A glycine just past the end of an alanine-rich helix marked this site on the enamine deaminase RidA from Actinomycetes, offering backbone with no side chain in the way. The binder was a nanobody, and each trial altered the best design so far, the incumbent. All structures and changes in binding were computed, and none was checked by experiment.

Target sequence: MTLQKTFDNPAAVPPPAGSFSHVVRLGLGGDDALLFVSGQVALDADGRVVGPADMRAQARHVMESLAAILAAHGGTLADVVNIRSFVTDMGLLAEYAEVRRGYFSGPPPSSTTVEVSRLFRDSALLEVEITAAVTGGQGA

Starting nanobody: EVQLVESGGGLVQPGRSLTLSCAASGFTVSTNVLGWYRQAPGKQRELVAAIFKEYKNYADSVKGRFTISRDNAKNSIYLQMNSLRPEDTALYYCAATLYGTGKRFWGQGTQVTVSS

Structure prediction before any mutation:
Amino acid sequence: MTLQKTFDNPAAVPPPAGSFSHVVRLGLGGDDALLFVSGQVALDADGRVVGPADMRAQARHVMESLAAILAAHGGTLADVVNIRSFVTDMGLLAEYAEVRRGYFSGPPPSSTTVEVSRLFRDSALLEVEITAAVTGGQGA
Amino acid sequence: EVQLVESGGGLVQPGRSLTLSCAASGFTVSTNVLGWYRQAPGKQRELVAAIFKEYKNYADSVKGRFTISRDNAKNSIYLQMNSLRPEDTALYYCAATLYGTGKRFWGQGTQVTVSS
Repeated sequence: MTLQKTFDNPAAVPPPAGSFSHVVRLGLGGDDALLFVSGQVALDADGRVVGPADMRAQARHVMESLAAILAAHGGTLADVVNIRSFVTDMGLLAEYAEVRRGYFSGPPPSSTTVEVSRLFRDSALLEVEITAAVTGGQGA
Repeated sequence: EVQLVESGGGLVQPGRSLTLSCAASGFTVSTNVLGWYRQAPGKQRELVAAIFKEYKNYADSVKGRFTISRDNAKNSIYLQMNSLRPEDTALYYCAATLYGTGKRFWGQGTQVTVSS
């Protein structure tokens, strides 16, 4: 049995700016899968950073991008099991955390948050990477 | 109780069109992730199209030929299948993933057969 891997760039988000996929689906058997989602930065359709100097706006945009990528594969943010957050200023962490909390309603995923010197775009304050586990769910 | 009921399958000739319907009950289609999947004999079930909010996504094999849509008033989703090919032959399933819980539900499927 060959391990099934699917590499995808959902139309709901701008195309990758480089040599990577927005999401890789790793099949676990049946309809179960792990989704590895590349770090998302708050970019509009033209590749510009949304809300420069506005952590809340960037956090909302990033969480919506993650939700859209998961939806392209039949998932939701409730399927997230691991989240890694990269911020450029820990002084803005509380703003990010407040927005993020509004997107998770069940048990929270495992989490890492670190400060980094720079992100892919100069005015980006936040990048978020997730792993999600989607299941076949309930049958009849 | 969550239910998804597919209809609209049938036998059609290559190049023709079909529209599949999925009526949902027990939850609201407008606020959840909905999609169409298909399973051909001897193959794994695959996602064909998904819809969430204003976002739609399609498998590469059907882009340009299939269109997913949603009617919130009828609590239903649809799949318009144009330019059908023999390789589109499969059992087509409607599926929903509930926002907030992540629970996933499947319909019973509707058969589409594309043959000369």

Numbering is sequential along each chain, not an antibody scheme. Initially, binder Thr97 hydrogen-bonded to that glycine, target Gly74, and binder Val33 lay against it. CDR2 covered the helix, CDR3 reached the nearby loops, and framework residues met target Asp31 and His73.

## Trial 1: N57S

The N57S variant showed improved predicted binding and became the incumbent. In CDR2, Asn57 had rested against target Pro10 and Ala72. The shorter serine kept only Ala72, and binder Ala50 lost its own contact with that alanine. A smaller side chain may have fitted more comfortably, but the lost contacts did not explain the gain.

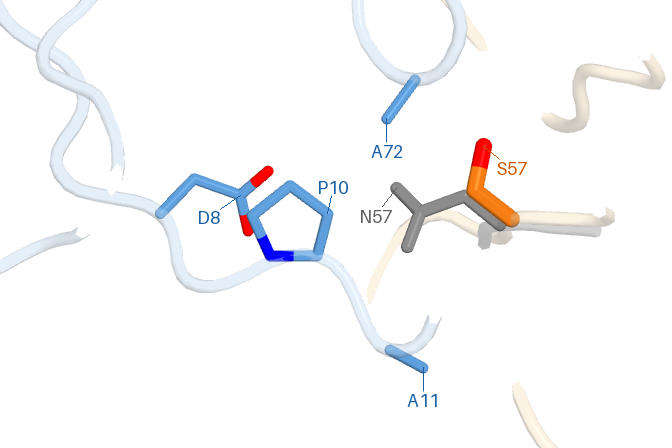
N57S beside target Pro10 and Ala72, with the old side chain gray, the new one orange and target residues blue. Dashes in these pictures mark polar contacts in a single prediction; the description keeps to bonds found in a majority of the models.

## Trial 2: V33S

According to the prediction, V33S bound far worse than the incumbent. Val33 in CDR1 had nestled against target Ala71, Gly74 and Thr76, whereas the serine variant could not be placed reliably. A small hydroxyl-bearing side chain probably could not replace valine's nonpolar cover over the helix end.

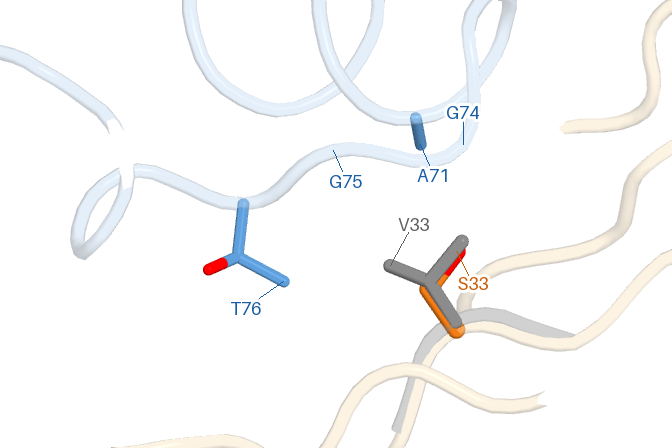
V33S overlaid on the earlier pose, near target Ala71, Gly74 and Thr76.

## Trial 3: Y99A+G100D

Under Y99A+G100D, the modelled interaction was favoured, and both replacements were carried forward. In CDR3, Tyr99 had leaned on target Thr76, while alanine only grazed Thr76 and Ala78. Binder Gly100 had only brushed target Ala78 and Ser105 in the incumbent, and Asp100 restored a backbone hydrogen bond to Ser105 present in the starting design. Shedding the ring or restraining a flexible glycine position could have helped, but neither was tested alone.

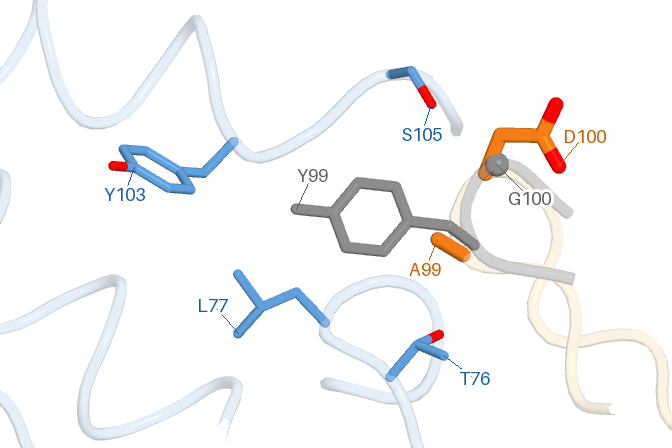
Y99A+G100D with target Thr76, Leu77, Tyr103 and Ser105.

## Trial 4: F52M+R104Q

With F52M+R104Q, the incumbent remained much the better predicted binder. Phe52 in CDR2 had covered target Ala67 and Ala71, and Arg104 in CDR3 had hydrogen-bonded to the backbone of target Gly74 and Gln138. No dependable complex emerged. The variant lost both a flat ring and a positive charge, so the blame could not be divided.

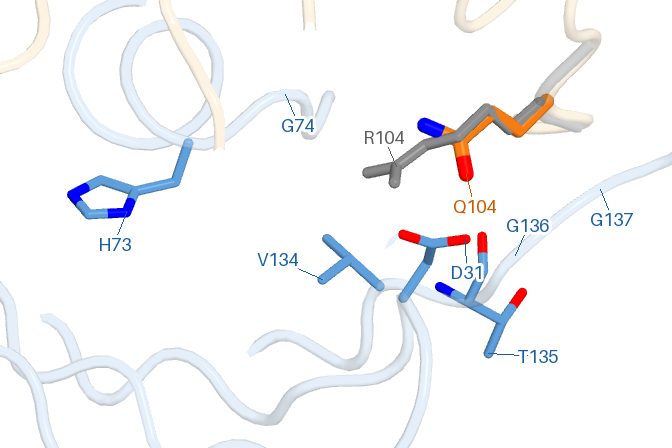
R104Q overlaid on the earlier pose, near target Asp31, Gly74 and Gly136.

## Trial 5: S57W+F105T

The S57W+F105T variant showed sharply reduced computed binding. Binder Ser57 had touched target Ala72, and binder Phe105 in CDR3 had lain against target Gln138, but the variant's position was uncertain. Tryptophan may have crowded the helix, although losing the phenylalanine could also have mattered.

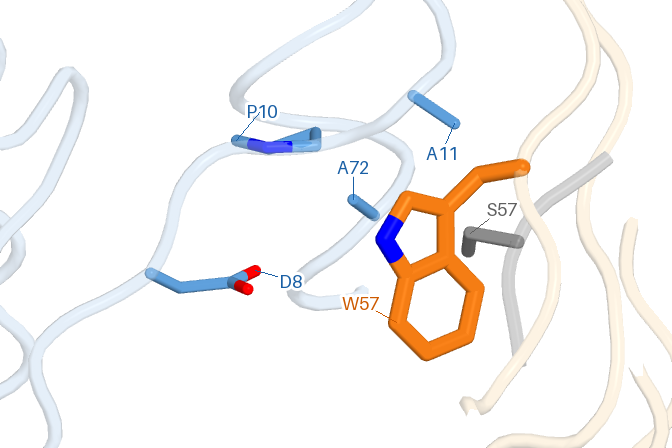
S57W with target Asp8, Pro10, Ala11 and Ala72.

## Trial 6: T97S

The prediction had T97S binding better than the incumbent, which it replaced. Thr97 in CDR3 had hydrogen-bonded to the target's Gly74 backbone while pressing on Thr76. Serine kept the bond and gave up the packing. The hydroxyl therefore seemed to be the useful part, with threonine's extra methyl perhaps hindering its approach.

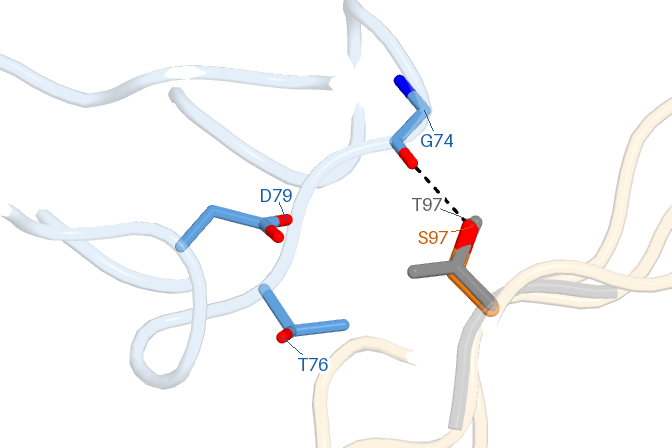
T97S with target Gly74, Thr76 and Asp79.

## Trial 7: L98V

Under L98V, the predicted interaction was strongly disfavoured. Both leucine and valine at this CDR3 position made only glancing contact with target Thr76, so the contacts offered no explanation. Valine branches closer to the backbone and might have disturbed the loop's shape.

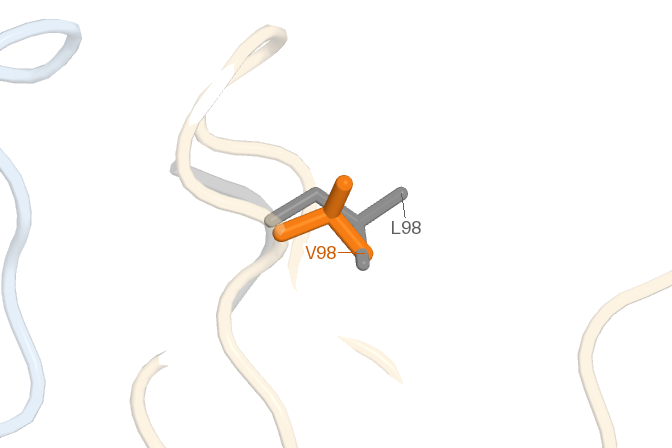
L98V, with no target residue close enough to be drawn.

## Trial 8: S57N+D100G

Once S57N+D100G went in, the incumbent was by far the better binder in the calculation. Binder Ser57 had contacted target Ala72, and binder Asp100 had bonded through backbone to target Ser105. Restoring both starting residues left no trustworthy binding geometry. That agreed with the earlier gains without showing which position mattered more.

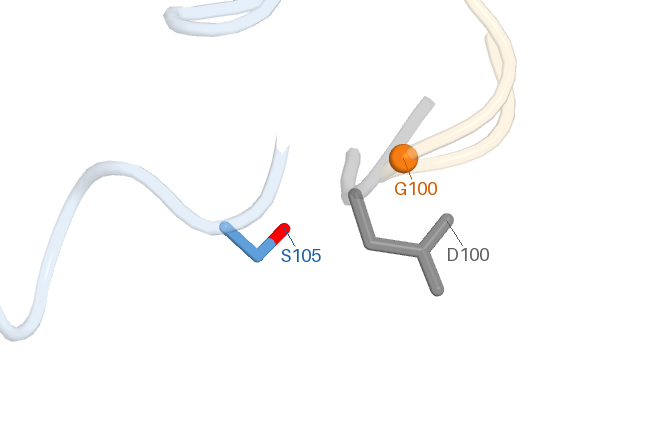
D100G overlaid on the earlier pose, near target Ser105.

## Trial 9: R104K

The R104K variant showed essentially unchanged predicted binding, so arginine stayed. Lysine preserved the hydrogen bond to the target's Gly74 backbone, lost the backbone pairing with Gln138 and settled against Gly136. Either long, positively charged donor apparently served.

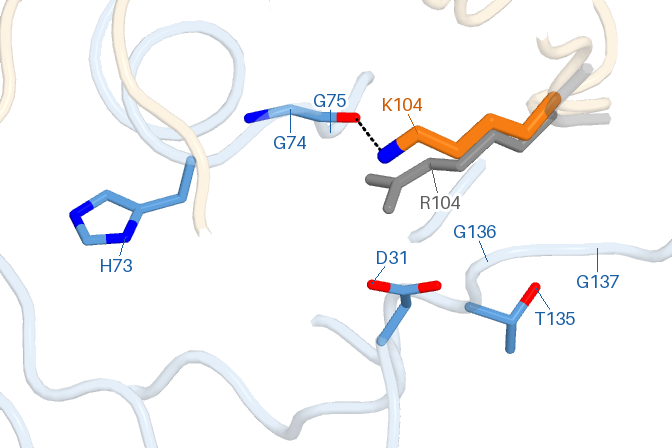
R104K with target Asp31, Gly74 and Gly136.

## Trial 10: S97T+R104Q

By the prediction, S97T+R104Q bound far worse than the incumbent. Binder Ser97 and Arg104 had both bonded to target Gly74, and the variant found no convincing placement. Threonine had been compatible with binding in earlier models, so suspicion fell on the shorter, neutral glutamine, though R104Q was never tried alone.

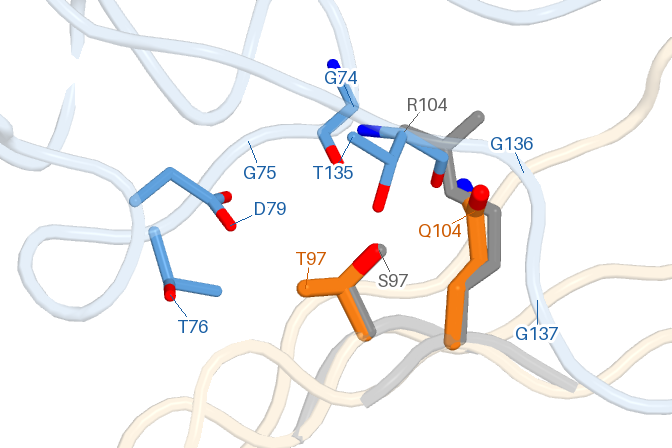
S97T+R104Q overlaid on the earlier pose, near target Gly74, Thr76 and Gly136.

## Trial 11: V33Y+F105W

Under V33Y+F105W, the computed interaction was heavily disfavoured. Binder Val33 had fitted against target Ala71, Gly74 and Thr76, while binder Phe105 by now only skimmed target Gln138. Both replacements added bulk, and the resulting model was too uncertain to read. Crowding at the closely packed valine position was plausible, but this pair could not establish it.

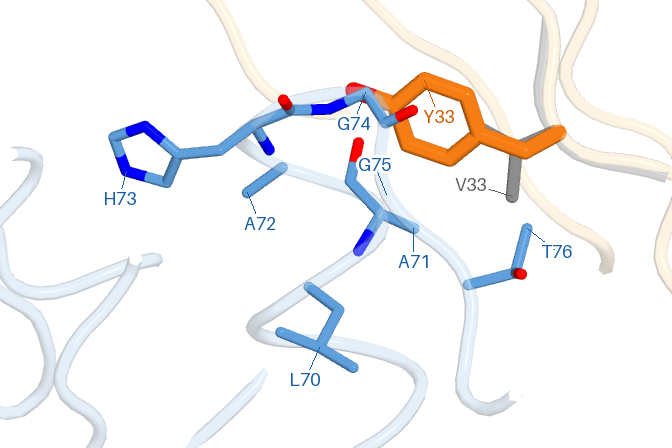
V33Y overlaid on the earlier pose, near target Ala71, Gly74 and Thr76.

## Trial 12: S97G

With S97G in place, the incumbent was expected to be much the better binder. Glycine lost serine's hydrogen bond to target Gly74 and scarcely reached Thr76. Binder Arg104 gained a bond to the target's Thr135 backbone, which did not compensate. This supported a role for the hydroxyl, although added flexibility may also have hurt.

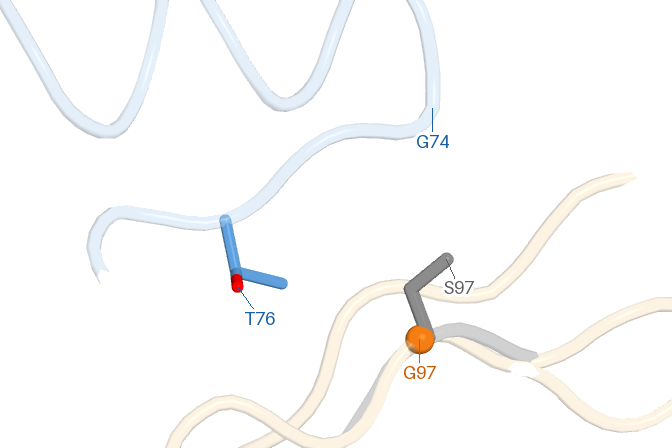
S97G with target Gly74 and Thr76.

## Trial 13: V33Q

The V33Q variant showed greatly reduced predicted binding. Valine's fit against target Ala71, Gly74 and Thr76 gave way to an unreliable model. Glutamine is longer and ends in a polar amide, which probably suited this compact patch poorly.

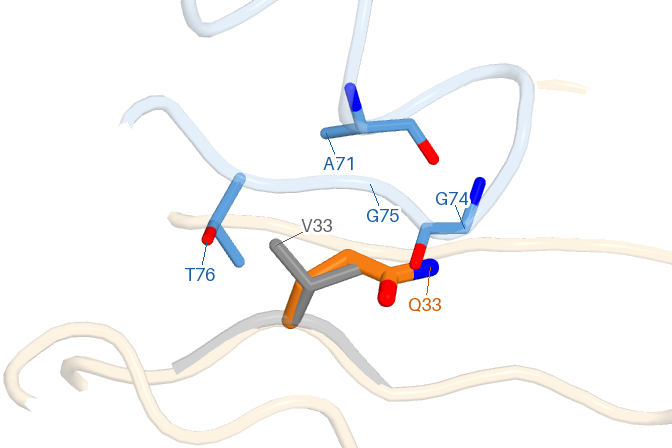
V33Q overlaid on the earlier pose, near target Ala71, Gly74 and Thr76.

## Trial 14: R104W

According to the calculation, R104W bound far worse than the incumbent. Arginine had bonded to the backbone of target Gly74 and Gln138, whereas the tryptophan variant had no well-defined pose. A rigid, uncharged indole presumably could not reach in as arginine and lysine had.

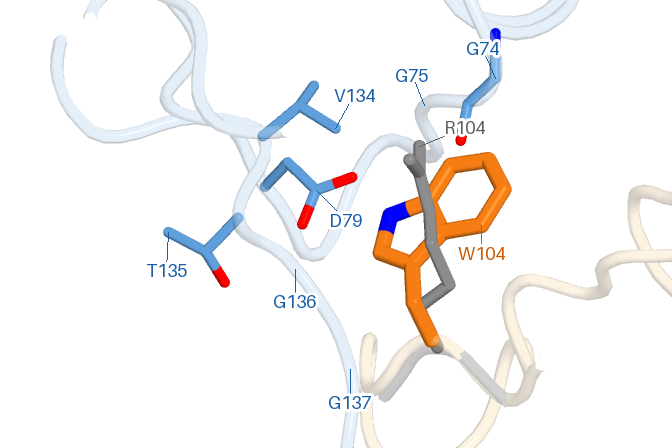
R104W overlaid on the earlier pose, near target Gly74, Asp79 and Gly136.

## Trial 15: F52W

Under F52W, the modelled interaction was disfavoured. Binder Phe52 had covered target Ala67 and Ala71, and tryptophan kept both while adding Ala68. Broader contact thus brought no benefit. The larger ring may have sat awkwardly on the helix, but the contacts did not show why it lost.

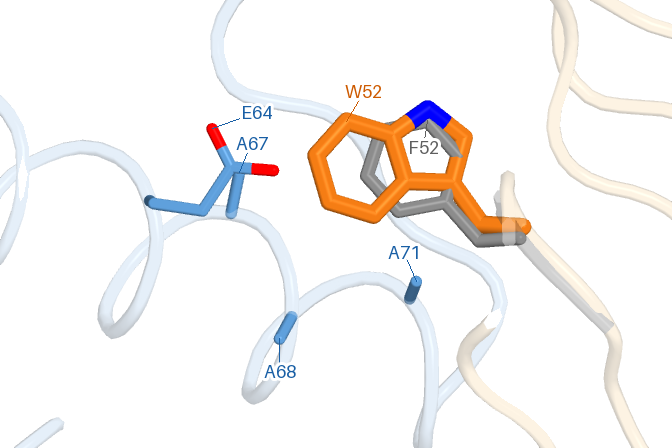
F52W with target Glu64, Ala67, Ala68 and Ala71.

## Trial 16: V33Y

When V33Y went in alone, the incumbent stayed far ahead as a predicted binder. No credible arrangement replaced valine's packing against target Ala71, Gly74 and Thr76. Tyrosine was therefore damaging even without F105W, probably because its ring needed more room than the helix end allowed.

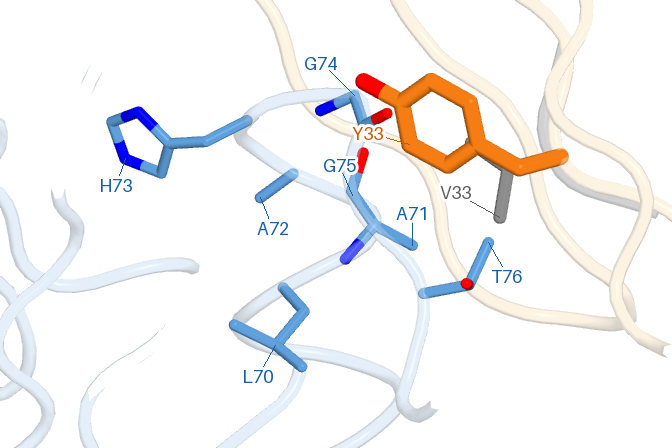
V33Y overlaid on the earlier pose, along target Leu70 to Thr76.

## Trial 17: D100E

The D100E variant showed about the same predicted binding, and aspartate was retained. Both residues made the backbone hydrogen bond to target Ser105, an interaction that would plausibly be indifferent to one more methylene in the side chain.

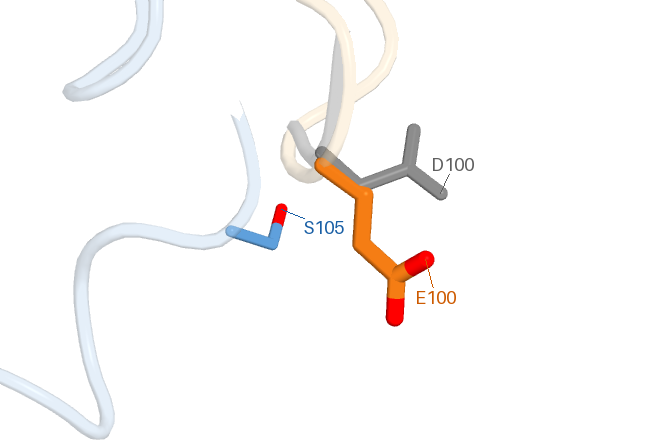
D100E with target Ser105.

## What the target wanted

The best design came from trial 6 and carried N57S+T97S+Y99A+G100D. It was predicted to bind far better than the start, with a confidently modelled interface.

Final nanobody: EVQLVESGGGLVQPGRSLTLSCAASGFTVSTNVLGWYRQAPGKQRELVAAIFKEYKSYADSVKGRFTISRDNAKNSIYLQMNSLRPEDTALYYCAASLADTGKRFWGQGTQVTVSS

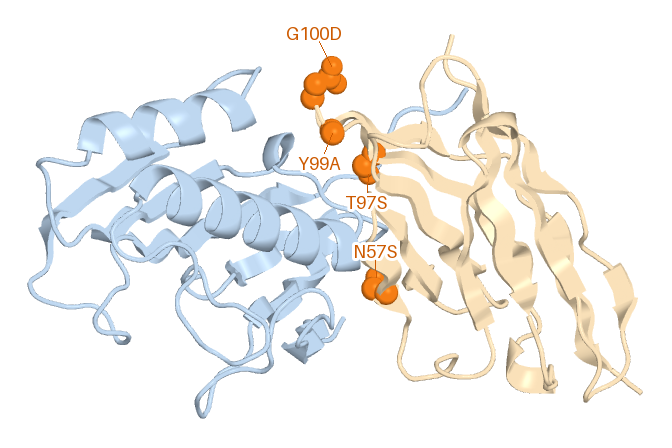
The final complex, with the target pale blue, the binder pale orange and side chains that differ from the start as orange spheres.

The predictions favoured a binder gathered around target Gly74. That meant a compact, nonpolar valine at binder position 33, a small hydroxyl donor at 97, preferably serine, and a long cationic donor at 104, either arginine or lysine. Over the helix alanines, they preferred phenylalanine at binder position 52 and serine at 57. In CDR3, Ala99 was favoured together with Asp100, and glutamate served about equally at 100.

Several untested contacts completed the modelled interface. Binder Arg45 and Lys53 formed salt bridges with target Asp31 and Glu64, respectively. Binder Leu47 rested on target His73, binder Tyr55 on target Ala12 and Ala68, and binder Trp106 on target Asp31.

On the binder, the predictions argued against polar or bulky residues at 33, glycine at 97, valine at 98, and tryptophan at 52 or 104. Met52, Trp57, Gln104, Thr105 and Trp105 appeared only in losing pairs, so their individual costs remained unknown. Overall, close fit and hydrogen bonds to the target's backbone seemed to count for more than added bulk.